Target, nitric oxide synthase from Pseudomonadota: MKLKILVGTMTSTADYVAQAIQMDCADIADDIEVLLMDGRDISVFDDPQALYLICTSTYGSGDVPDNARALYDSLDATPKFLGHVRYGVIALGDRTYLSTFAFGGKKFDERLQGLGAQRIGDVWCHDASAGTMPEELATAWCREWLALAAATAPAQTTA

Starting minibinder: SAREELERLLEELRELHARRASREELIEVAKRIEAFFKRHYGDDKRLASLRRVIRMNIAESPADDPDFRLNVLWLIRMVEYFLARS

Predicted structure:
Amino acid sequence: MKLKILVGTMTSTADYVAQAIQMDCADIADDIEVLLMDGRDISVFDDPQALYLICTSTYGSGDVPDNARALYDSLDATPKFLGHVRYGVIALGDRTYLSTFAFGGKKFDERLQGLGAQRIGDVWCHDASAGTMPEELATAWCREWLALAAATAPAQTTA
Amino acid sequence: SAREELERLLEELRELHARRASREELIEVAKRIEAFFKRHYGDDKRLASLRRVIRMNIAESPADDPDFRLNVLWLIRMVEYFLARS
């Protein structure tokens, strides 16, 4: 099972979460690749053999992080059908910003669903104001999420 | 042992971070942690992001990086996470 973790981050928190997943979930997934969103576009979703995990923080106004901007905008500017894309979302937020809590990840989820992509499971939200560090919680969630994705995997078509 | 070496490096980094040691002192220990992982694990791809973060976010970070001490705290936590799994 191939996993591509797409990281949108402002203070490196989402990068550290992805780092922990890459380290911990290697026994479940054959190949875990961490990709910073910097400069990428909708073509990042072109691998039909990959699961995708959106791991992104939220800018204080509820927007995507700066490094996620090009990718996020390309989903609207150059849309194409993503019906074969299977993905999950880790949405990092801070409940001190109640009206925009975890909006960076939720914005990605909204656009991907609009393009026909299949979300596996629910958007997982982490609240930084709780004082907990996200890496242990996120890796525990990701192990369950990978099991769910494997249980819902489409049948492989052979040539 | 390799585990004992890494535990000593971690404790040194914790102490320096807790007493707000200089940027140079923190980078010196972070580079020794980087060297430890290179020596014992090589280019193991499970640790690719950990190695990138030590080099880019700590050792080579700009002198005025406002997140420098947070990045050191994250390194401490990731080494603790690694040791718990070893």

All structures and binding outcomes here are computed predictions, with no experiment behind them.

## Design 1: A63E/Y81R

A63E/Y81R is inferior to the start by the score. Binder Y81, in helix 4, lies against target M23, D24 and E136 and hydrogen-bonds to D24 and T139, while loop residue A63 makes no lasting contact. The variant cannot be placed reliably, so loss of the tyrosine contacts is only a likely cause.

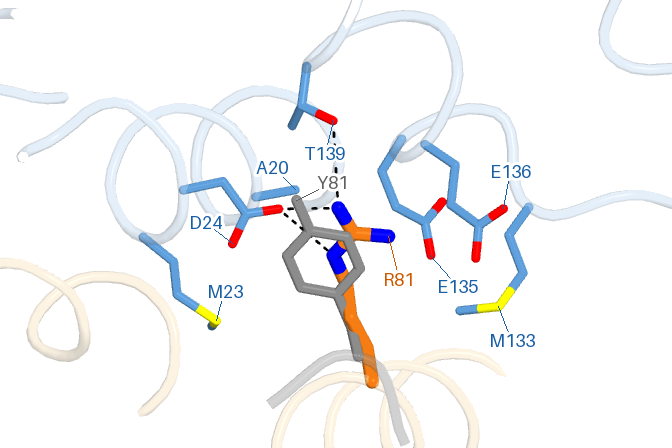
Y81R near target M23, D24, E136 and T139, with the old side chain gray, the new one orange and target residues blue. The close-ups each come from a single predicted structure, whose polar contacts are dashed; the discussion ignores those that don't recur across predictions.

## Design 2: S49T/A63E

S49T/A63E is predicted to be tolerated, scoring about level with the start, which is retained. In binder helix 3, threonine reproduces serine's packing with target Q19 and hydrogen bonds to Q22, consistent with their shared hydroxyl group. Binder position 63 stays unengaged.

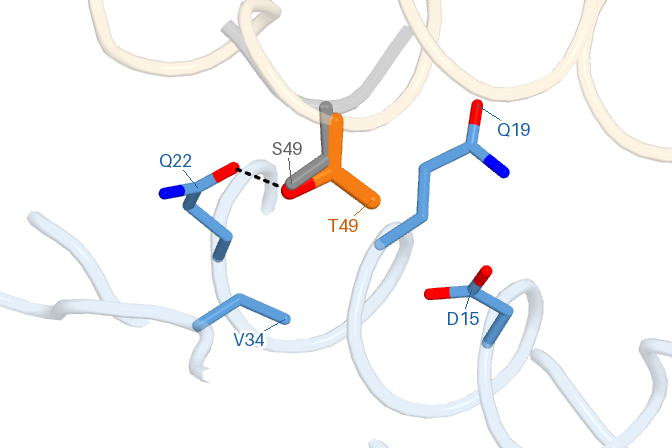
S49T beside target Q19 and Q22.

## Design 3: L26F/Y81R

L26F/Y81R is predicted to be damaging and yields no dependable binding mode. Binder L26, in helix 2, has no stable target contact, so suspicion again falls on replacing Y81.

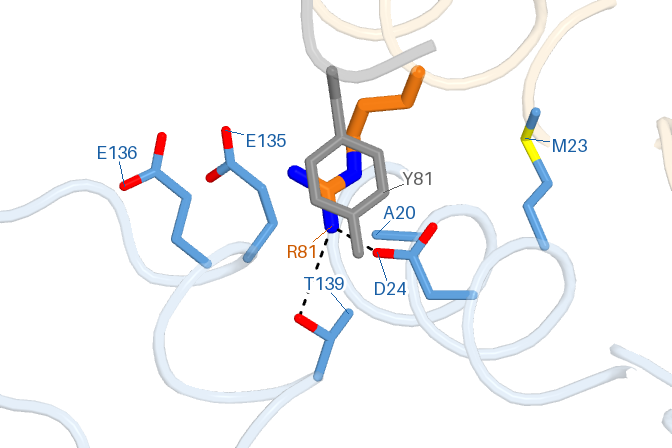
Y81R with target M23, D24, E136 and T139.

## Design 4: M78Y/R85K

By the score, M78Y/R85K is inferior to the start. In binder helix 4, M78 rests on target Q19 and A20, and R85 forms a salt bridge with target D24. A rigid ring may fit poorly, or the shorter lysine may pair less well, but the variant's placement is too uncertain to tell.

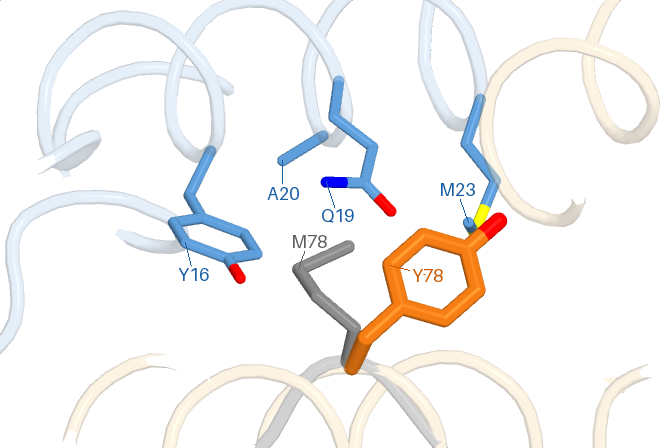
M78Y overlaid on the earlier pose, near target Y16, Q19, A20 and M23.

## Design 5: W74R/Y81R

W74R/Y81R is far superior by the score and becomes the best design so far. Binder W74, in helix 4, covers target T13, Y16, M133 and P134; arginine retains the Y16 and M133 contacts and adds a salt bridge to E135. Binder R81 lies along target A20, M23 and D24, pairing with D24. Binder N57 gains a hydrogen bond to target Y16, while binder S49 loses its backbone hydrogen bond to target Q22.

Both arginines plausibly complement this acidic surface. Since Y81R also appears in two inferior designs, its value may depend on R74, though neither change is tested alone.

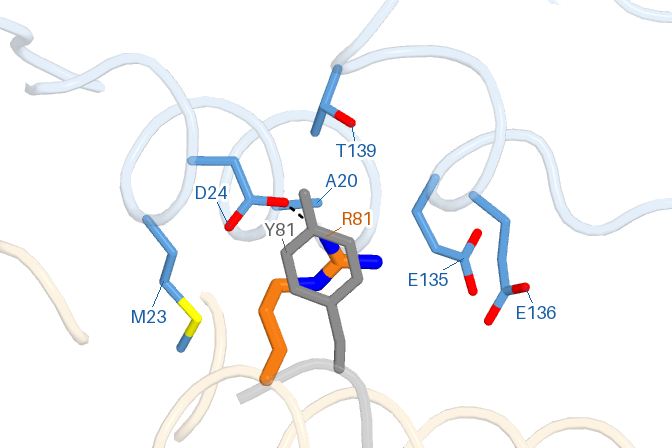
Y81R among target A20, M23, D24 and E136.

## Design 6: V53L/N57I

V53L/N57I is predicted to be severely damaging. In binder helix 3, V53 touches target D15 and Y16, and N57 hydrogen-bonds to that tyrosine. No reliable complex emerges; leucine may crowd the site, and an isoleucine side chain cannot supply the hydrogen bond.

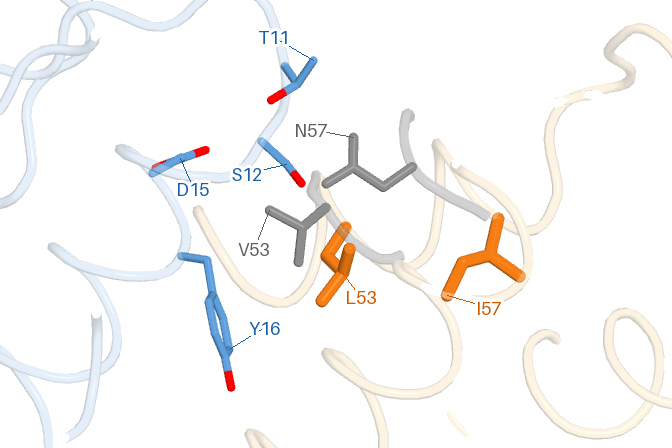
V53L/N57I beside target S12, D15 and Y16.

## Design 7: R74W/M78A

Against the best design so far, R74W/M78A is far inferior by the score. Tryptophan meets target Y16, Q19 and M133 but forfeits the E135 salt bridge. Binder M78 spans target Y16, Q19, A20 and M23, whereas alanine only grazes Q19 and M23. Lost charge pairing and lost packing may both contribute.

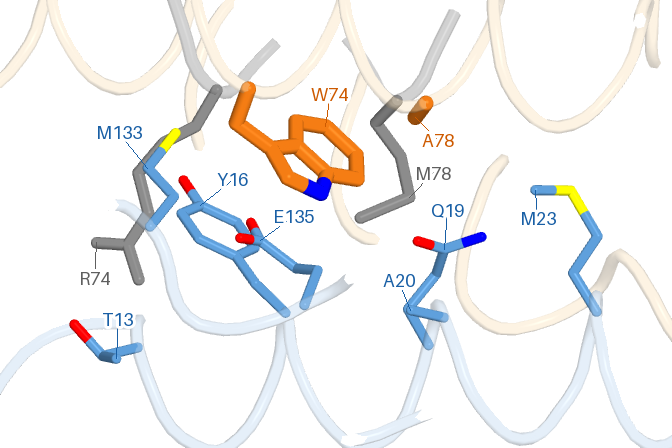
R74W/M78A with target Y16, Q19, M23, M133 and E135.

## Design 8: R74K/F82V

R74K/F82V is predicted to be highly damaging, leaving the binder's position unresolved. Lysine keeps the charge but may not match arginine's reach to target E135. Valine, in helix 4, may be too small to replace binder F82 against target M23.

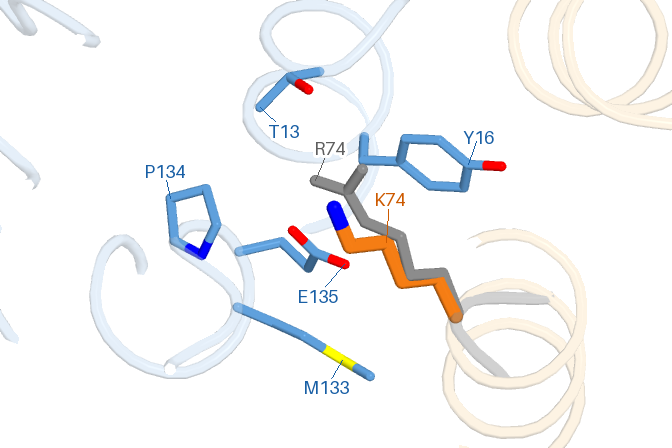
R74K overlaid on the earlier pose, near target Y16, M133 and E135.

## Design 9: D43E/S49T

D43E/S49T is superior by the score and joins W74R/Y81R in the best design so far. Binder loop position 43 makes no persistent contact before or after. Binder S49 only packs against target D15 and Q19, whereas threonine keeps Q19 and restores the hydrogen bonds to Q22. Binder R46 and L47 also return to target A26 and M23, respectively.

Branched threonine may steady this region, which could matter less in design 2, where serine already makes those bonds. A contribution from D43E cannot be excluded.

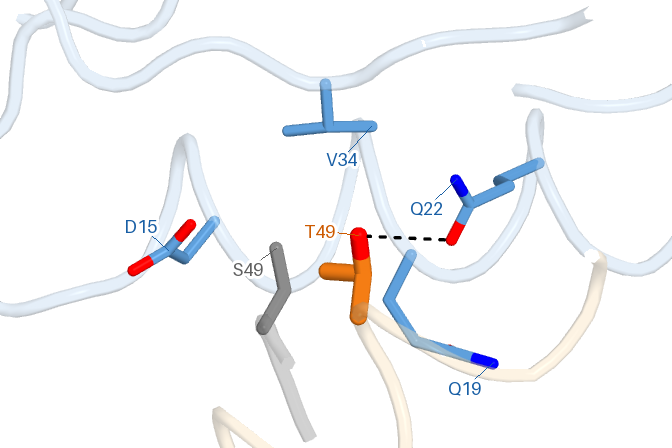
S49T with target D15, Q19 and Q22.

## Design 10: T49S/R74F

T49S/R74F is far inferior by the score and has no trustworthy placement. In the best design so far, binder R74 hydrogen-bonds to target T13, lies against Y16 and M133, and pairs with E135. Phenylalanine can make neither polar interaction, and reverting to serine may also loosen the contact with target Q22.

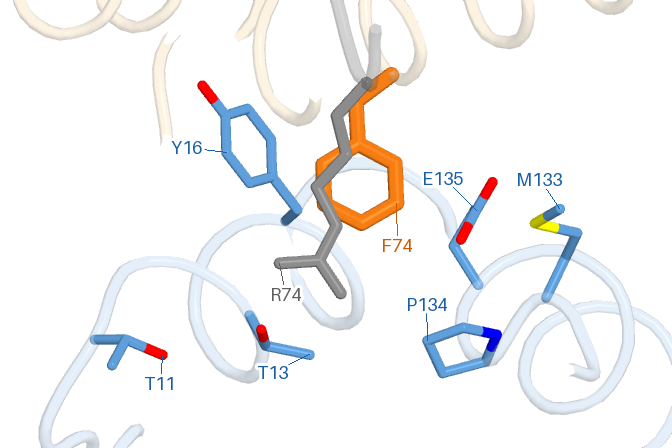
R74F among target T13, Y16, M133 and E135.

## Design 11: N57V/R81I

N57V/R81I is predicted to be strongly damaging. Binder N57 hydrogen-bonds to target S12 and Y16, and binder R81 now pairs with target E136. The variant's contacts are uncertain, but neither hydrophobic side chain could preserve these interactions.

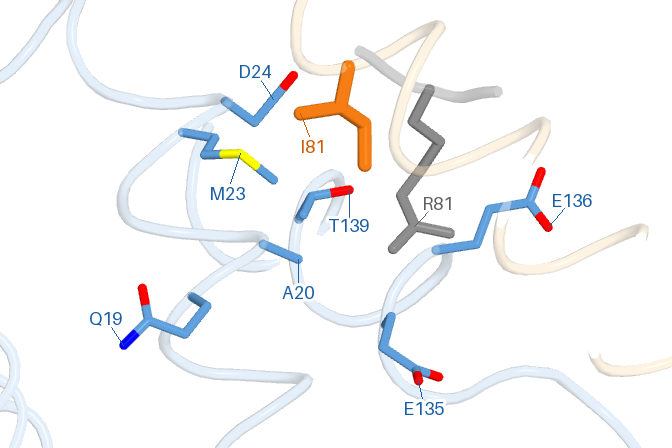
R81I near target M23, D24 and E136.

## Design 12: R46L/R74K

By the score, R46L/R74K is greatly inferior, with no well-defined complex. Leucine replaces the binder loop arginine that touches target A26. This second setback involving R74K suggests that charge alone is insufficient there, although each carries another change.

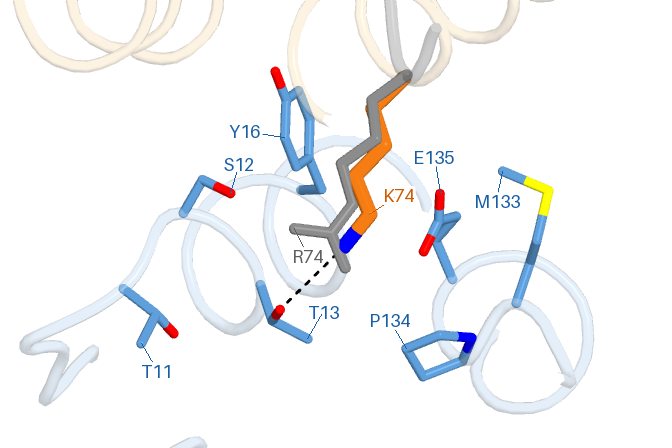
R74K beside target T13, Y16, M133 and E135.

## Design 13: D67Y/M78N

D67Y/M78N is predicted to be very damaging. At binder loop position 67, tyrosine settles against target T11, which aspartate only brushes. At binder position 78, asparagine trades packing against target Y16 and Q19 for a hydrogen bond to Q19, probably a poor exchange. Binder R85 also leaves target M23 and approaches the like-charged target R143.

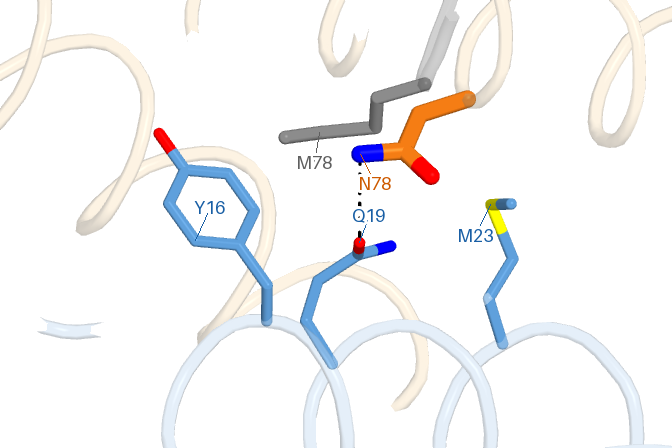
M78N with target Y16, Q19 and M23.

## Design 14: L47V/L50F

L47V/L50F is far inferior by the score. The shorter valine in the binder loop loses target M23, and phenylalanine in helix 3 scarcely meets target Q19, where leucine packs. The backbone hydrogen bond to target Q22 and binder R81's salt bridge also disappear, suggesting that poor local fit disturbs the wider interface.

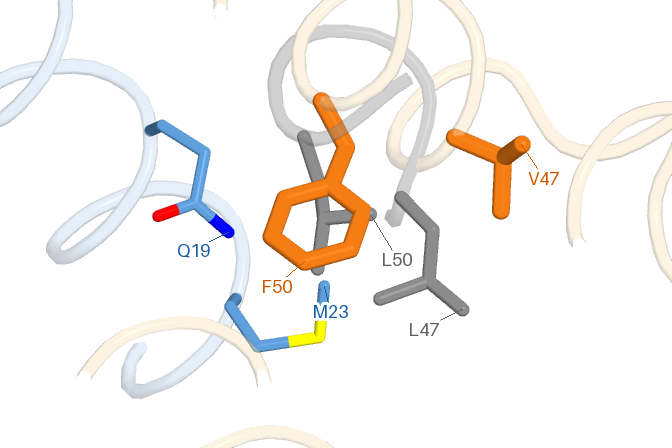
L47V/L50F beside target Q19 and M23.

## Design 15: L73P/R81T

L73P/R81T is predicted to be severely damaging. Proline loses binder L73's contact with target M133 and may distort helix 4. Threonine touches target M23 but gives up the salt bridge to E136.

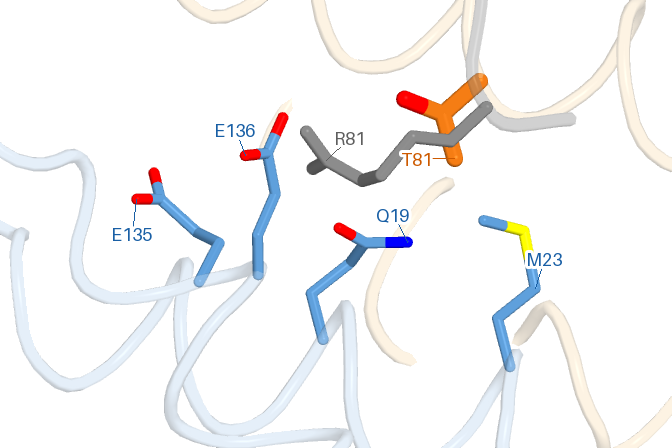
R81T near target M23 and E136.

## The best design and what the target favors

Design 9 is the best overall, carrying D43E/S49T/W74R/Y81R. It is far superior to the start by the score, and its interface is predicted with confidence.

Final sequence: SAREELERLLEELRELHARRASREELIEVAKRIEAFFKRHYGEDKRLATLRRVIRMNIAESPADDPDFRLNVLRLIRMVERFLARS

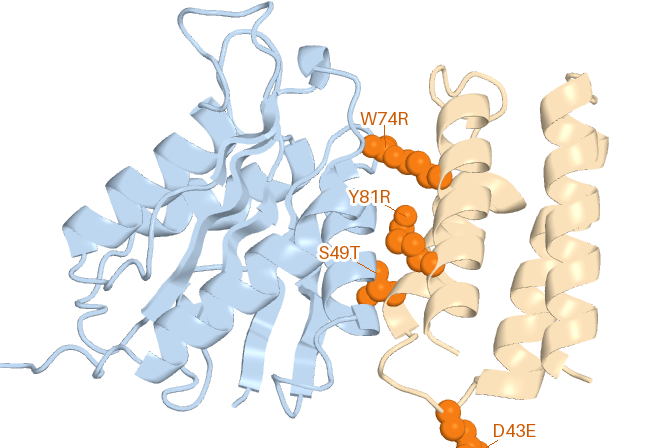
The final complex, with the target pale blue, the binder pale orange and the D43E/S49T/W74R/Y81R side chains as orange spheres.

The predictions favor arginines along binder helix 4 facing the target's acidic residues: R74 with E135, R77 and R81 with E136, and R85 with D24. Arginine at 81 features in an improvement only alongside R74. In helix 3, they favor polar side chains at binder T49 for target Q22 and binder N57 for target S12 and Y16, while binder R52 pairs with target D15. Well-fitted hydrophobic side chains at binder L47, L50, V53, M78 and F82 cover target Y16, Q19 and M23.

The predictions disfavor lysine or aromatics in place of R74, isoleucine or threonine in place of R81, hydrophobic residues at 57, resized or polar packing residues, and proline in helix 4. Because every design combines two changes, these preferences for individual positions remain inferences.